Designing a minibinder against a Nocardia primase/polymerase domain

An arginine stood out from one strand of this target site, carrying a positive charge among leucine, valine and histidine side chains, with more arginines in the loops nearby. The target was a DNA primase/polymerase bifunctional N-terminal domain-containing protein from Nocardia, and the sequence used may represent only one domain of it. The binder was a helical miniprotein of 78 residues. All the structures and binding effects described here were predicted by computation, and none was measured.

Target sequence: MFERCHTPHEAALVLRHRYGLPVQLLAGRPVVTTGSVLGALVMPPALGRDVLATLATPFPVPVVADPGERTWTFLVTPPSPAAPVDVRVRRGLAEHQVTVVPGGRHVLLPTTDSPRGRHWVGEPDPDVLRMPARSSVIEAVHRVTSLPAASR

Starting binder sequence: SKYILSEEEKKEIFRELIKKMDGEDYDKDEIKVILYDVVKKEKGIDDVDELNDLTKQVFDWADENGLLDGLYEAFKKQ

Modelled complex:
Amino acid sequence: MFERCHTPHEAALVLRHRYGLPVQLLAGRPVVTTGSVLGALVMPPALGRDVLATLATPFPVPVVADPGERTWTFLVTPPSPAAPVDVRVRRGLAEHQVTVVPGGRHVLLPTTDSPRGRHWVGEPDPDVLRMPARSSVIEAVHRVTSLPAASR
Amino acid sequence: SKYILSEEEKKEIFRELIKKMDGEDYDKDEIKVILYDVVKKEKGIDDVDELNDLTKQVFDWADENGLLDGLYEAFKKQ
């Protein structure tokens, strides 16, 4: 993705122009901002792997791993019109370390292809940006967390 | 923007950054973006270019004074 990039600015241009991500630079870092057209779910990598296996999308699911693989962030399509996730659902998700990112929050994007830093686990297709519905990812989390660990 | 933050303003903004981090582990890039949001809140500014400049002033000041080193070391340790 970033083979010819030497700066965060160049990485942001690649993300914006080739991958269609609504990227801006905040404090010199490429981010996308959550809101009515883009949302995010943060979860542990082990859970994220099982969630990806449960999702049956015909496109790569955009997933960003933070440095050190502490968390995975799924980029999702929120409902239209916008609706908050019910508080009881959010609390149940939080029991499994799954966070529904509020609107108006910034999600850092990769600037290099190094697996030691922030990187794509699910690299988006350079065609039209495609994201799973927020509800589909939450449903996948519920399916994974309701199964015995040996069957995941 | 040509506004230059005073040392007192930088100290106040940095204090709010530490409060917002709440002892959580963040990498250097995350700290920069959190600091951007702190500057936005503390100064009531919406202009991205001005916010980027002010955020750079605080970050560079903190880095030059060794105020970030302990934060990164905590992230590098389990």
């Amino acid at each position: 993705m970033f083979e010819r990039c030497h700066t965060p600015h160049e990485a942001a241009l690649v993300l914006r122009h080739r991958y269609g991500l609504p990227v801006q630079l905040l404090a010199g870092r490429p981010v996308v901002t959550t809101g009515s057209v883009l949302g995010a779910l943060v979860m542990p990598p082990a859970l994220g792997r099982d969630v990806l296996a449960t999702l049956a999308t015909p496109f790569p699911v955009p997933v960003v791993a933070d440095p050190g693989e502490r968390t995975w962030t799924f980029l999702v399509t929120p409902p239209s019109p916008a609706a908050p996730v019910d508080v009881r659902v959010r609390r149940g998700l939080a029991e499994h370390q799954v966070t529904v990112v509020p609107g108006g929050r910034h999600v850092l994007l990769p600037t290099t292809d190094s697996p030691r830093g922030r990187h794509w686990v699910g690299e988006p297709d350079p065609d039209v940006l495609r994201m799973p519905a927020r509800s589909s990812v939450i449903e996948a989390v519920h399916r994974v967390t309701s199964l015995p660990a040996a069957s995941r | 923007s040509k506004y230059i933050l005073s040392e007192e303003e930088k100290k106040e903004i940095f204090r709010e950054l530490i409060k917002k981090m709440d002892g959580e582990d963040y990498d250097k890039d995350e700290i920069k973006v959190i600091l951007y949001d702190v500057v936005k809140k503390e100064k009531g500014i919406d202009d991205v270019d001005e916010l980027n400049d002010l955020t750079k002033q605080v970050f560079d000041w903190a880095d030059e004074n060794g105020l970030l080193d302990g934060l990164y070391e905590a992230f590098k340790k389990q």

That arginine was the target's Arg29, and the binder faced it with its second helix. The binder's Asp29 formed a salt bridge with it, while Val33, Tyr36 and Asp37 met the target's Leu26, His106 and Leu108. The binder's Asp27 and Glu30 paired with the target's Arg70 and Arg118, and Asn52, on the third helix, hydrogen-bonded to the target's backbone. In each step, a script made replacements in the best design so far, called the parent sequence, and the variant was compared with that parent.

The first step was K32A. The binder's Lys32, on the second helix, had held its positive charge close to that of the target's Arg29. The binder bearing K32A was predicted to outperform the parent sequence. Ala32 rested against Arg29, and the likely explanation was that a repulsion had been exchanged for a small nonpolar contact. An arginine has a hydrocarbon stem as well as a charged tip, so a methyl group can be a good neighbour for it. K32A was carried forward.

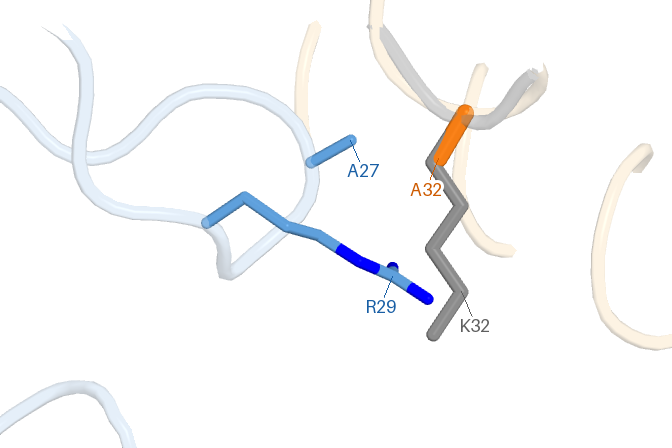
The K32A replacement beside the target's Ala27 and Arg29, with the old side chain in gray, the new one in orange and target residues in blue. Dashes in these pictures mark polar contacts in a single prediction; the text goes by what most predictions agree on, which may be fewer bonds.

The next step, K77N, changed a lysine on the binder's fourth helix that had no consistent contact with the target. The K77N form was expected to grip the target about as tightly as the parent sequence did. Asn77 also stayed clear of the target. A salt bridge present in the parent, between the binder's Asp29 and the target's Arg118, disappeared from this model without an evident cost. The replacement was not kept.

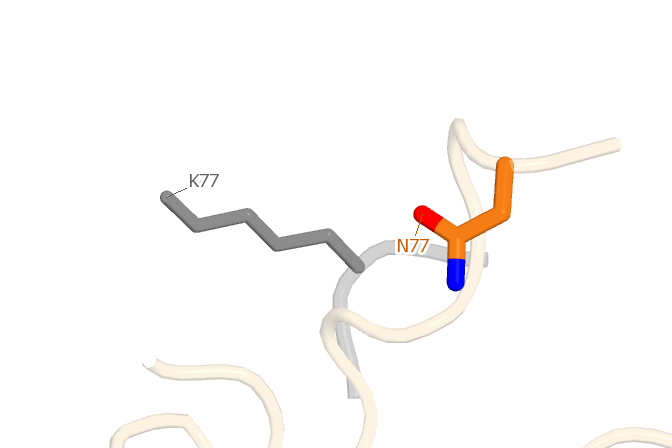
The K77N replacement, with the old binder laid onto the new pose and no target residue close enough to be drawn.

D22G removed the side chain of Asp22, a binder loop residue that did not engage the target. When this variant was set against the parent sequence, its predicted binding was essentially indistinguishable. Gly22 found no partner either, and the bridge from the binder's Asp29 to the target's Arg118 was again missing. Glycine generally makes a loop more flexible, but any such effect apparently mattered little here. The parent sequence stayed as it was.

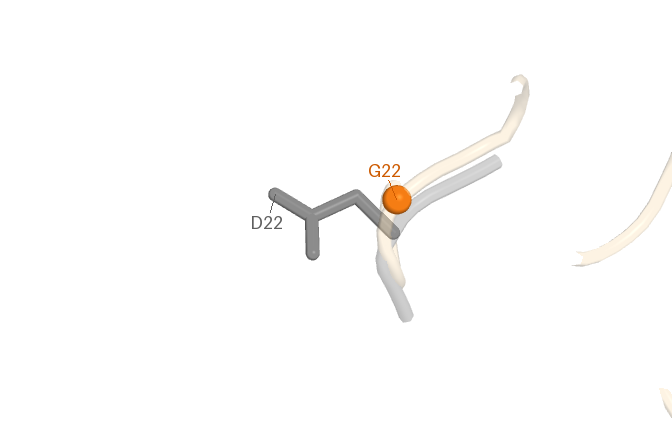
The D22G replacement, with no target residue close enough to be drawn.

A32Y put a large aromatic ring where the binder's Ala32 had rested against the target's Arg29. The binder bearing A32Y underperformed the parent sequence by a wide margin in the prediction. No reliable bound arrangement emerged, so the tyrosine could not be assigned contacts. Tyrosine often stacks well with arginine, but that requires space, and the ring probably had too little at this position. Ala32 was retained.

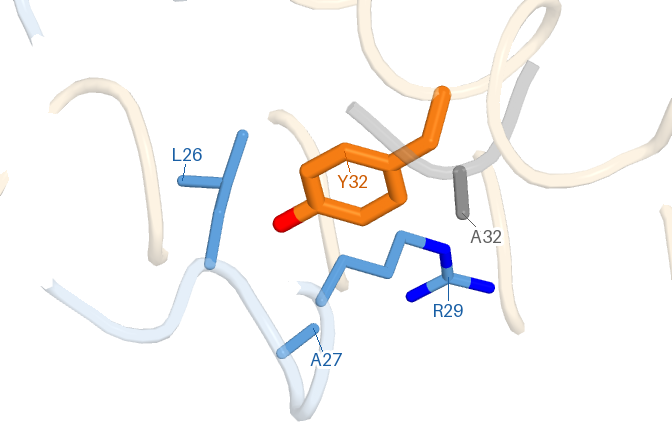
The A32Y replacement with the target's Leu26, Ala27 and Arg29.

N52A shortened the binder's Asn52, which had hydrogen-bonded from the third helix to the backbone of the target's Leu25 and Ala27. The N52A form was predicted to grip the target less tightly. Ala52 had no lasting contact with the target. An asparagine amide can both donate and accept hydrogen bonds, which suits an exposed stretch of backbone, and a methyl group can do neither. Losing those bonds was the likely cost, and the asparagine stayed.

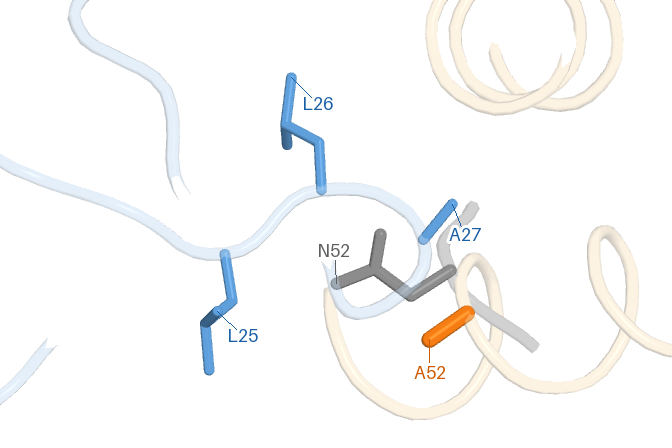
The N52A replacement with the target's Leu25, Leu26 and Ala27.

D25E lengthened an acidic side chain in the binder's loop. Asp25 had made a backbone hydrogen bond to the target's Arg70 in the starting design, but only grazed it in the parent sequence. The computed binding of the D25E variant was much the same as the parent's. Glu25 likewise only brushed Arg70, so the extra reach seemed to buy nothing at this edge of the site. It was not adopted.

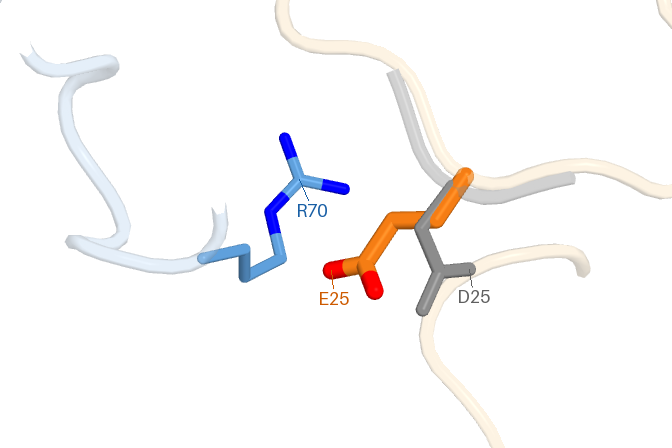
The D25E replacement with the target's Arg70.

K28R/A32E changed two residues of the binder's second helix together. Lys28 had lightly touched the target's Arg29, and Ala32 had lain against it. The binder bearing K28R/A32E was predicted to fall far short of the parent sequence. Arg28 did not hold any contact with the target, while Glu32 formed a salt bridge with Arg29 and touched the target's Ala27. The binder's Val33 also gained contact with Arg29, and its Tyr36 with Ala27.

These added contacts did not explain the loss. Glutamate may have been too large or too polar for position 32, or Arg28 may have been unwelcome near the target's positive charge, but neither replacement was tested alone. A new salt bridge was evidently no guarantee of a better prediction, and both replacements were dropped.

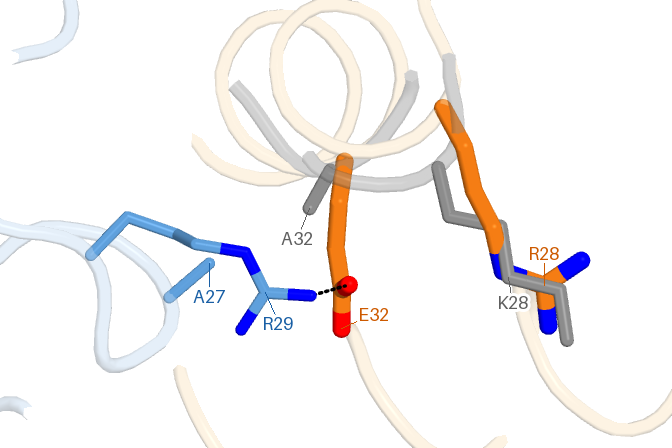
The K28R/A32E replacements with the target's Ala27 and Arg29.

N52I placed a branched hydrocarbon at the binder's Asn52, the hydrogen-bonding partner of the backbone at the target's Leu25 and Ala27. The N52I form was expected to grip the target far less tightly, and its placement on the target was uncertain. Like alanine, isoleucine lacked the amide needed for those bonds. Its bulk may also have crowded the backbone, which would account for a larger loss than alanine caused. Asn52 was kept.

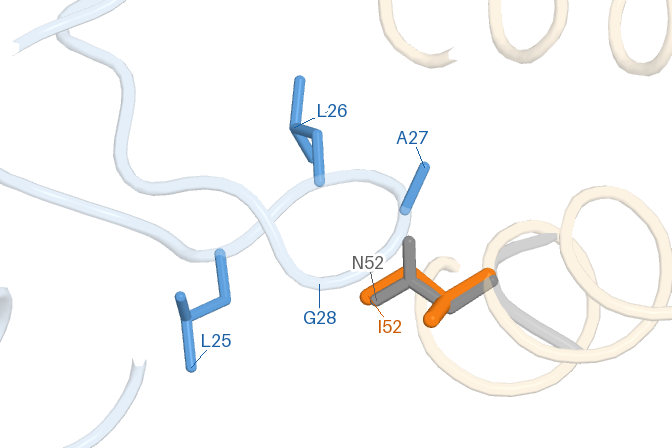
The N52I replacement, with the variant laid onto the earlier design's pose beside the target's Leu25, Leu26, Ala27 and Gly28.

D29F exchanged an acid on the binder's second helix for an aromatic ring. The binder's Asp29 had nestled against the target's Arg29 and Leu108 and formed salt bridges with Arg29 and Arg118. Set against the parent sequence, the variant had greatly inferior predicted binding, and no trustworthy complex was obtained. Phenylalanine might have suited the leucine, but it offered no negative charge to the arginines and needed more room. Either shortcoming could have been responsible, and the replacement was rejected.

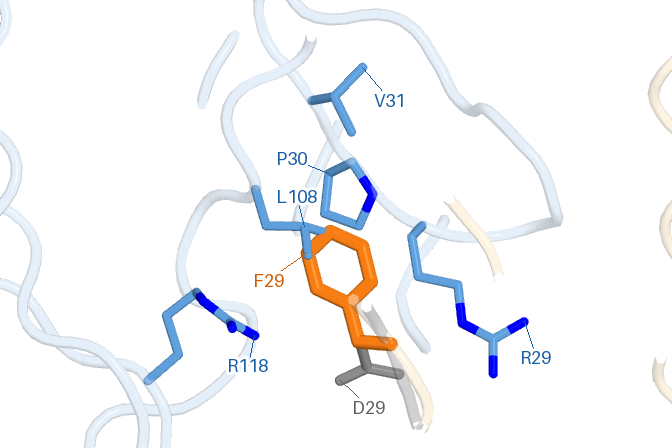
The D29F replacement, with the variant laid onto the earlier design's pose beside the target's Arg29, Pro30, Val31, Leu108 and Arg118.

V33N altered the binder's Val33, which had sat against the target's His106 and Leu108, one helical turn beyond Asp29. The binder bearing V33N did far worse than the parent sequence in the calculation, and its position on the target could not be established. Asparagine is close to valine in size, so polarity was the likelier problem. Burying an amide against a leucine strips away its water without supplying new hydrogen bonds. Val33 remained.

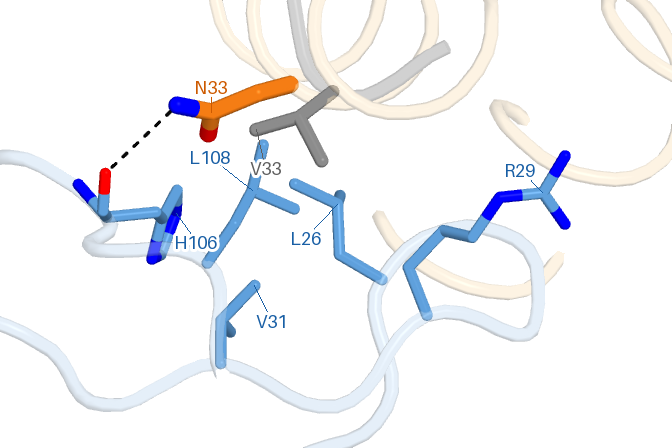
The V33N replacement with the target's Leu26, Arg29, Val31, His106 and Leu108.

D69N neutralized Asp69, on the binder's fourth helix and away from the interface. The D69N form was predicted to grip the target about as tightly as the parent sequence. Asn69 made no regular contact either, which suggested that this charge contributed little to the attraction for the target's arginines. The parent was unchanged.

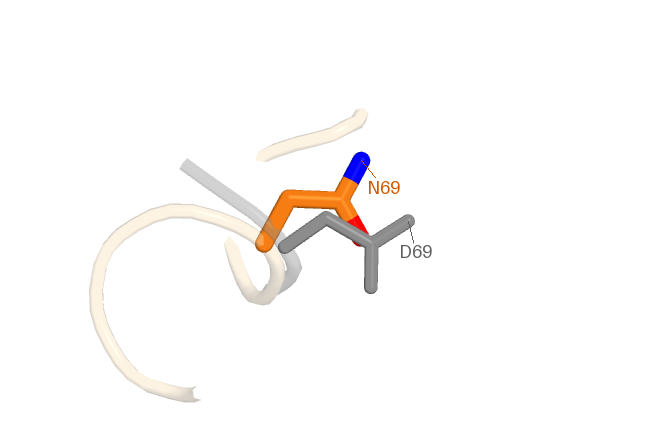
The D69N replacement, with no target residue near enough to be drawn.

A32S added a hydroxyl group to the binder's Ala32, whose methyl had touched the target's Arg29. The variant's modelled binding was inferior to that of the parent sequence. Ser32 still lay against Arg29, so the contacts alone did not account for the difference. Serine is more polar than alanine and less favorable in a helix, and either property could have mattered. Together with the lysine and tyrosine results, this suggested a preference for a side chain both small and nonpolar. Alanine stayed.

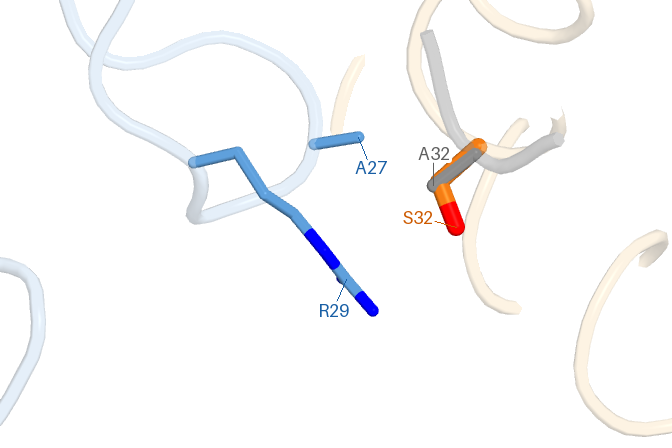
The A32S replacement with the target's Ala27 and Arg29.

D27P changed the loop residue just before the binder's second helix. Asp27 had leaned on the target's Pro67 and formed a salt bridge with Arg118. The binder bearing D27P was predicted to underperform the parent sequence severely, and it settled into no dependable binding position. Proline removed the charge and also restricted the backbone. An aspartate just before a helix often stabilizes its first turn, so the loss may have involved the binder's own shape as well as the salt bridge. Asp27 was retained.

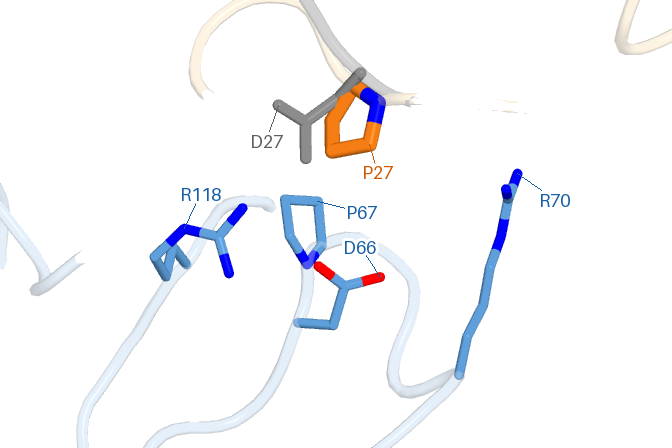
The D27P replacement with the target's Asp66, Pro67, Arg70 and Arg118.

Y36H put a smaller ring at the binder's Tyr36, on the second helix, where it had covered the target's Leu26. The Y36H form was computed to grip the target less tightly. His36 still touched Leu26 and also contacted the target's Ala27. The smaller, more polar ring was probably a poorer cover for these nonpolar residues, despite having an additional neighbour. The tyrosine was kept.

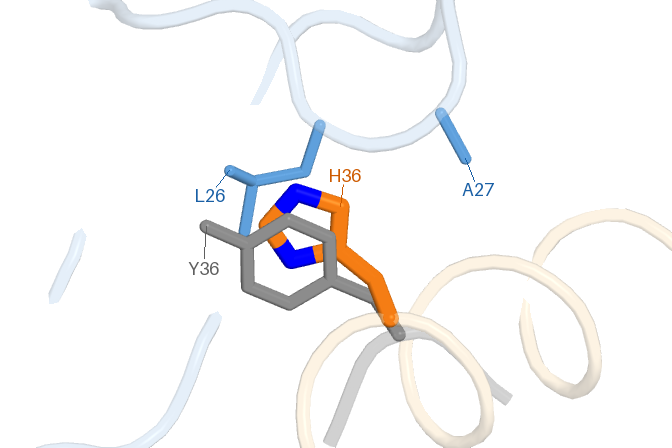
The Y36H replacement with the target's Leu26 and Ala27.

K28L removed a positive charge near the beginning of the binder's second helix, where Lys28 had only skimmed the target's Arg29. Set against the parent sequence, the variant was predicted to have superior binding. Leu28 skimmed Arg29 in much the same way, so no new contact explained the gain. Less positive charge near an arginine-rich surface was a plausible reason, consistent with K32A and with the poor result of the pair containing K28R. K28L joined K32A in the parent sequence.

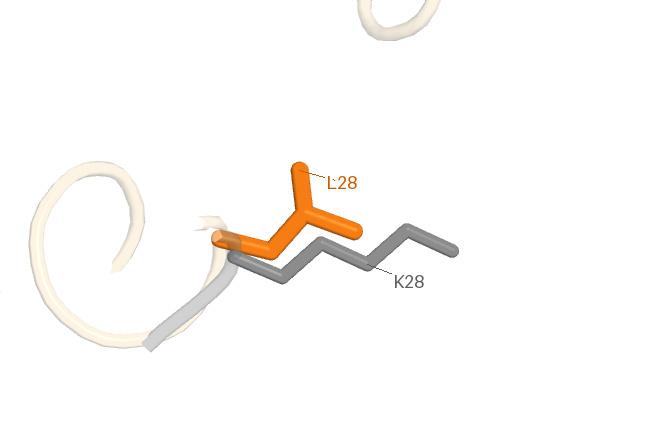
The K28L replacement, with no target residue close enough to be drawn.

L51V/F59E changed two residues of the binder's third helix. Leu51 had no persistent contact with the target, and Phe59 had only a glancing one with the target's Arg29. The binder bearing L51V/F59E was predicted to outperform the parent sequence. Val51 remained out of contact, while Glu59 formed a salt bridge with Arg29. That bridge was an attractive explanation, since it brought a complementary charge to the arginine from another helix. Neither replacement was tried alone, however, so the gain belonged to the pair, and both were carried forward.

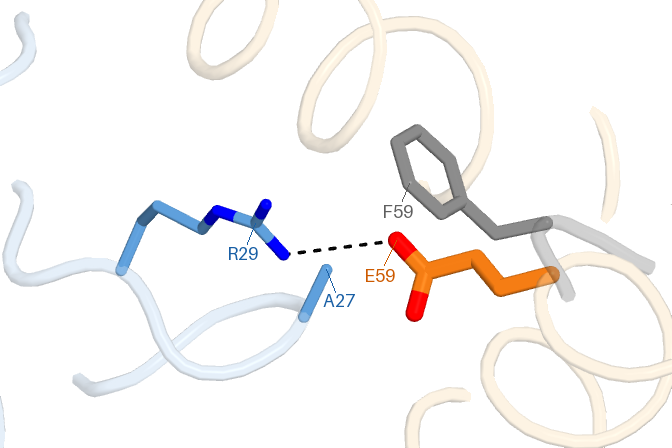
The F59E replacement from the L51V/F59E pair, with the target's Ala27 and Arg29.

D63L made a position farther along the binder's third helix nonpolar. Asp63 had not engaged the target. The D63L form was expected to grip the target about as firmly as the parent sequence. Leu63 found no target surface to cover, which probably left its hydrophobicity of no use to the interface. It was not kept.

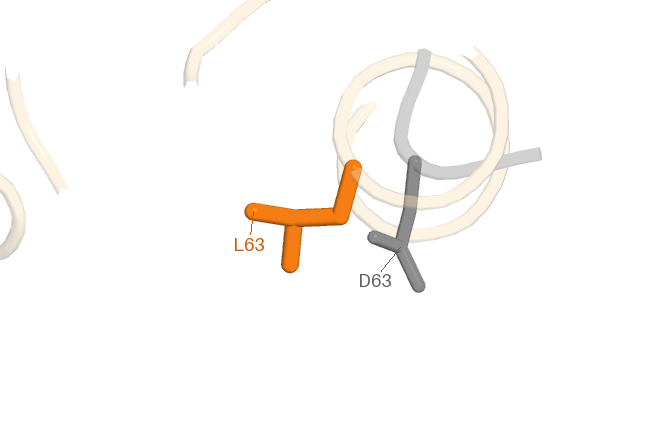
The D63L replacement, with no target residue close enough to be drawn.

D69N was then tried on the updated parent sequence, in which Asp69 of the binder's fourth helix still lay apart from the target. The variant's predicted binding was practically indistinguishable from the parent's. Asn69 again had no partner on the target, so this replacement appeared neutral in both backgrounds, and it was left out.

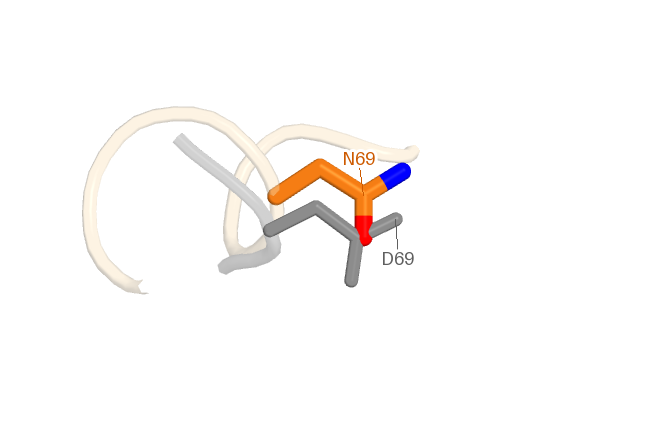
The D69N replacement in the updated parent sequence, with no target residue close enough to be drawn.

The best design overall therefore carried K28L/K32A/L51V/F59E. It was predicted to bind far better than the starting design, and its interface was modelled with confidence.

Final binder sequence: SKYILSEEEKKEIFRELIKKMDGEDYDLDEIAVILYDVVKKEKGIDDVDEVNDLTKQVEDWADENGLLDGLYEAFKKQ

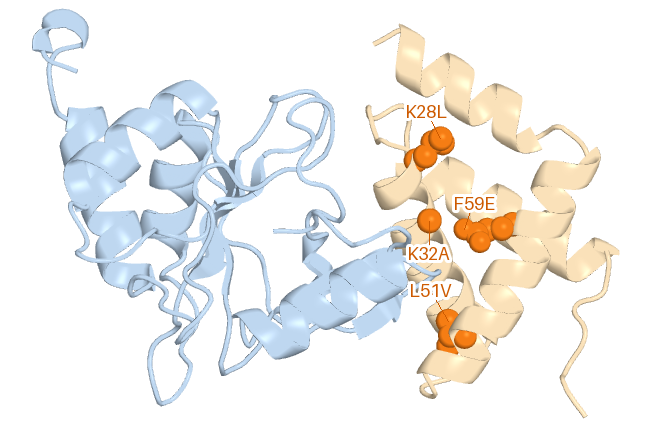
The whole final complex, with the target in pale blue, the binder in pale orange and the side chains that differ from the start as orange spheres.

The predictions favored a binder that met the target's arginines with well-placed acids. These were Asp27 for the target's Arg118, Asp29 for both Arg29 and Arg118, and Glu59 for Arg29, although Glu59 was tested only alongside Val51. Close to Arg29, they favored uncharged side chains over lysine, with leucine at binder position 28 and the small alanine at position 32.

They also favored the nonpolar Val33 against the target's His106 and Leu108, the large ring of Tyr36 over Leu26, and the amide of Asn52 for the backbone of Leu25 and Ala27. The binder's Glu30 lay against Leu108 and its Asp37 hydrogen-bonded to His106, but neither was varied. Replacements at binder positions 22, 25, 63, 69 and 77 made little predicted difference. The choices to avoid, on this computed evidence, were positive charge beside the target's Arg29, proline at binder position 27, an aromatic ring at 29, bulk or polarity at 32, a polar side chain at 33, a smaller and more polar ring at 36, and any side chain at 52 unable to hydrogen-bond to the target's backbone.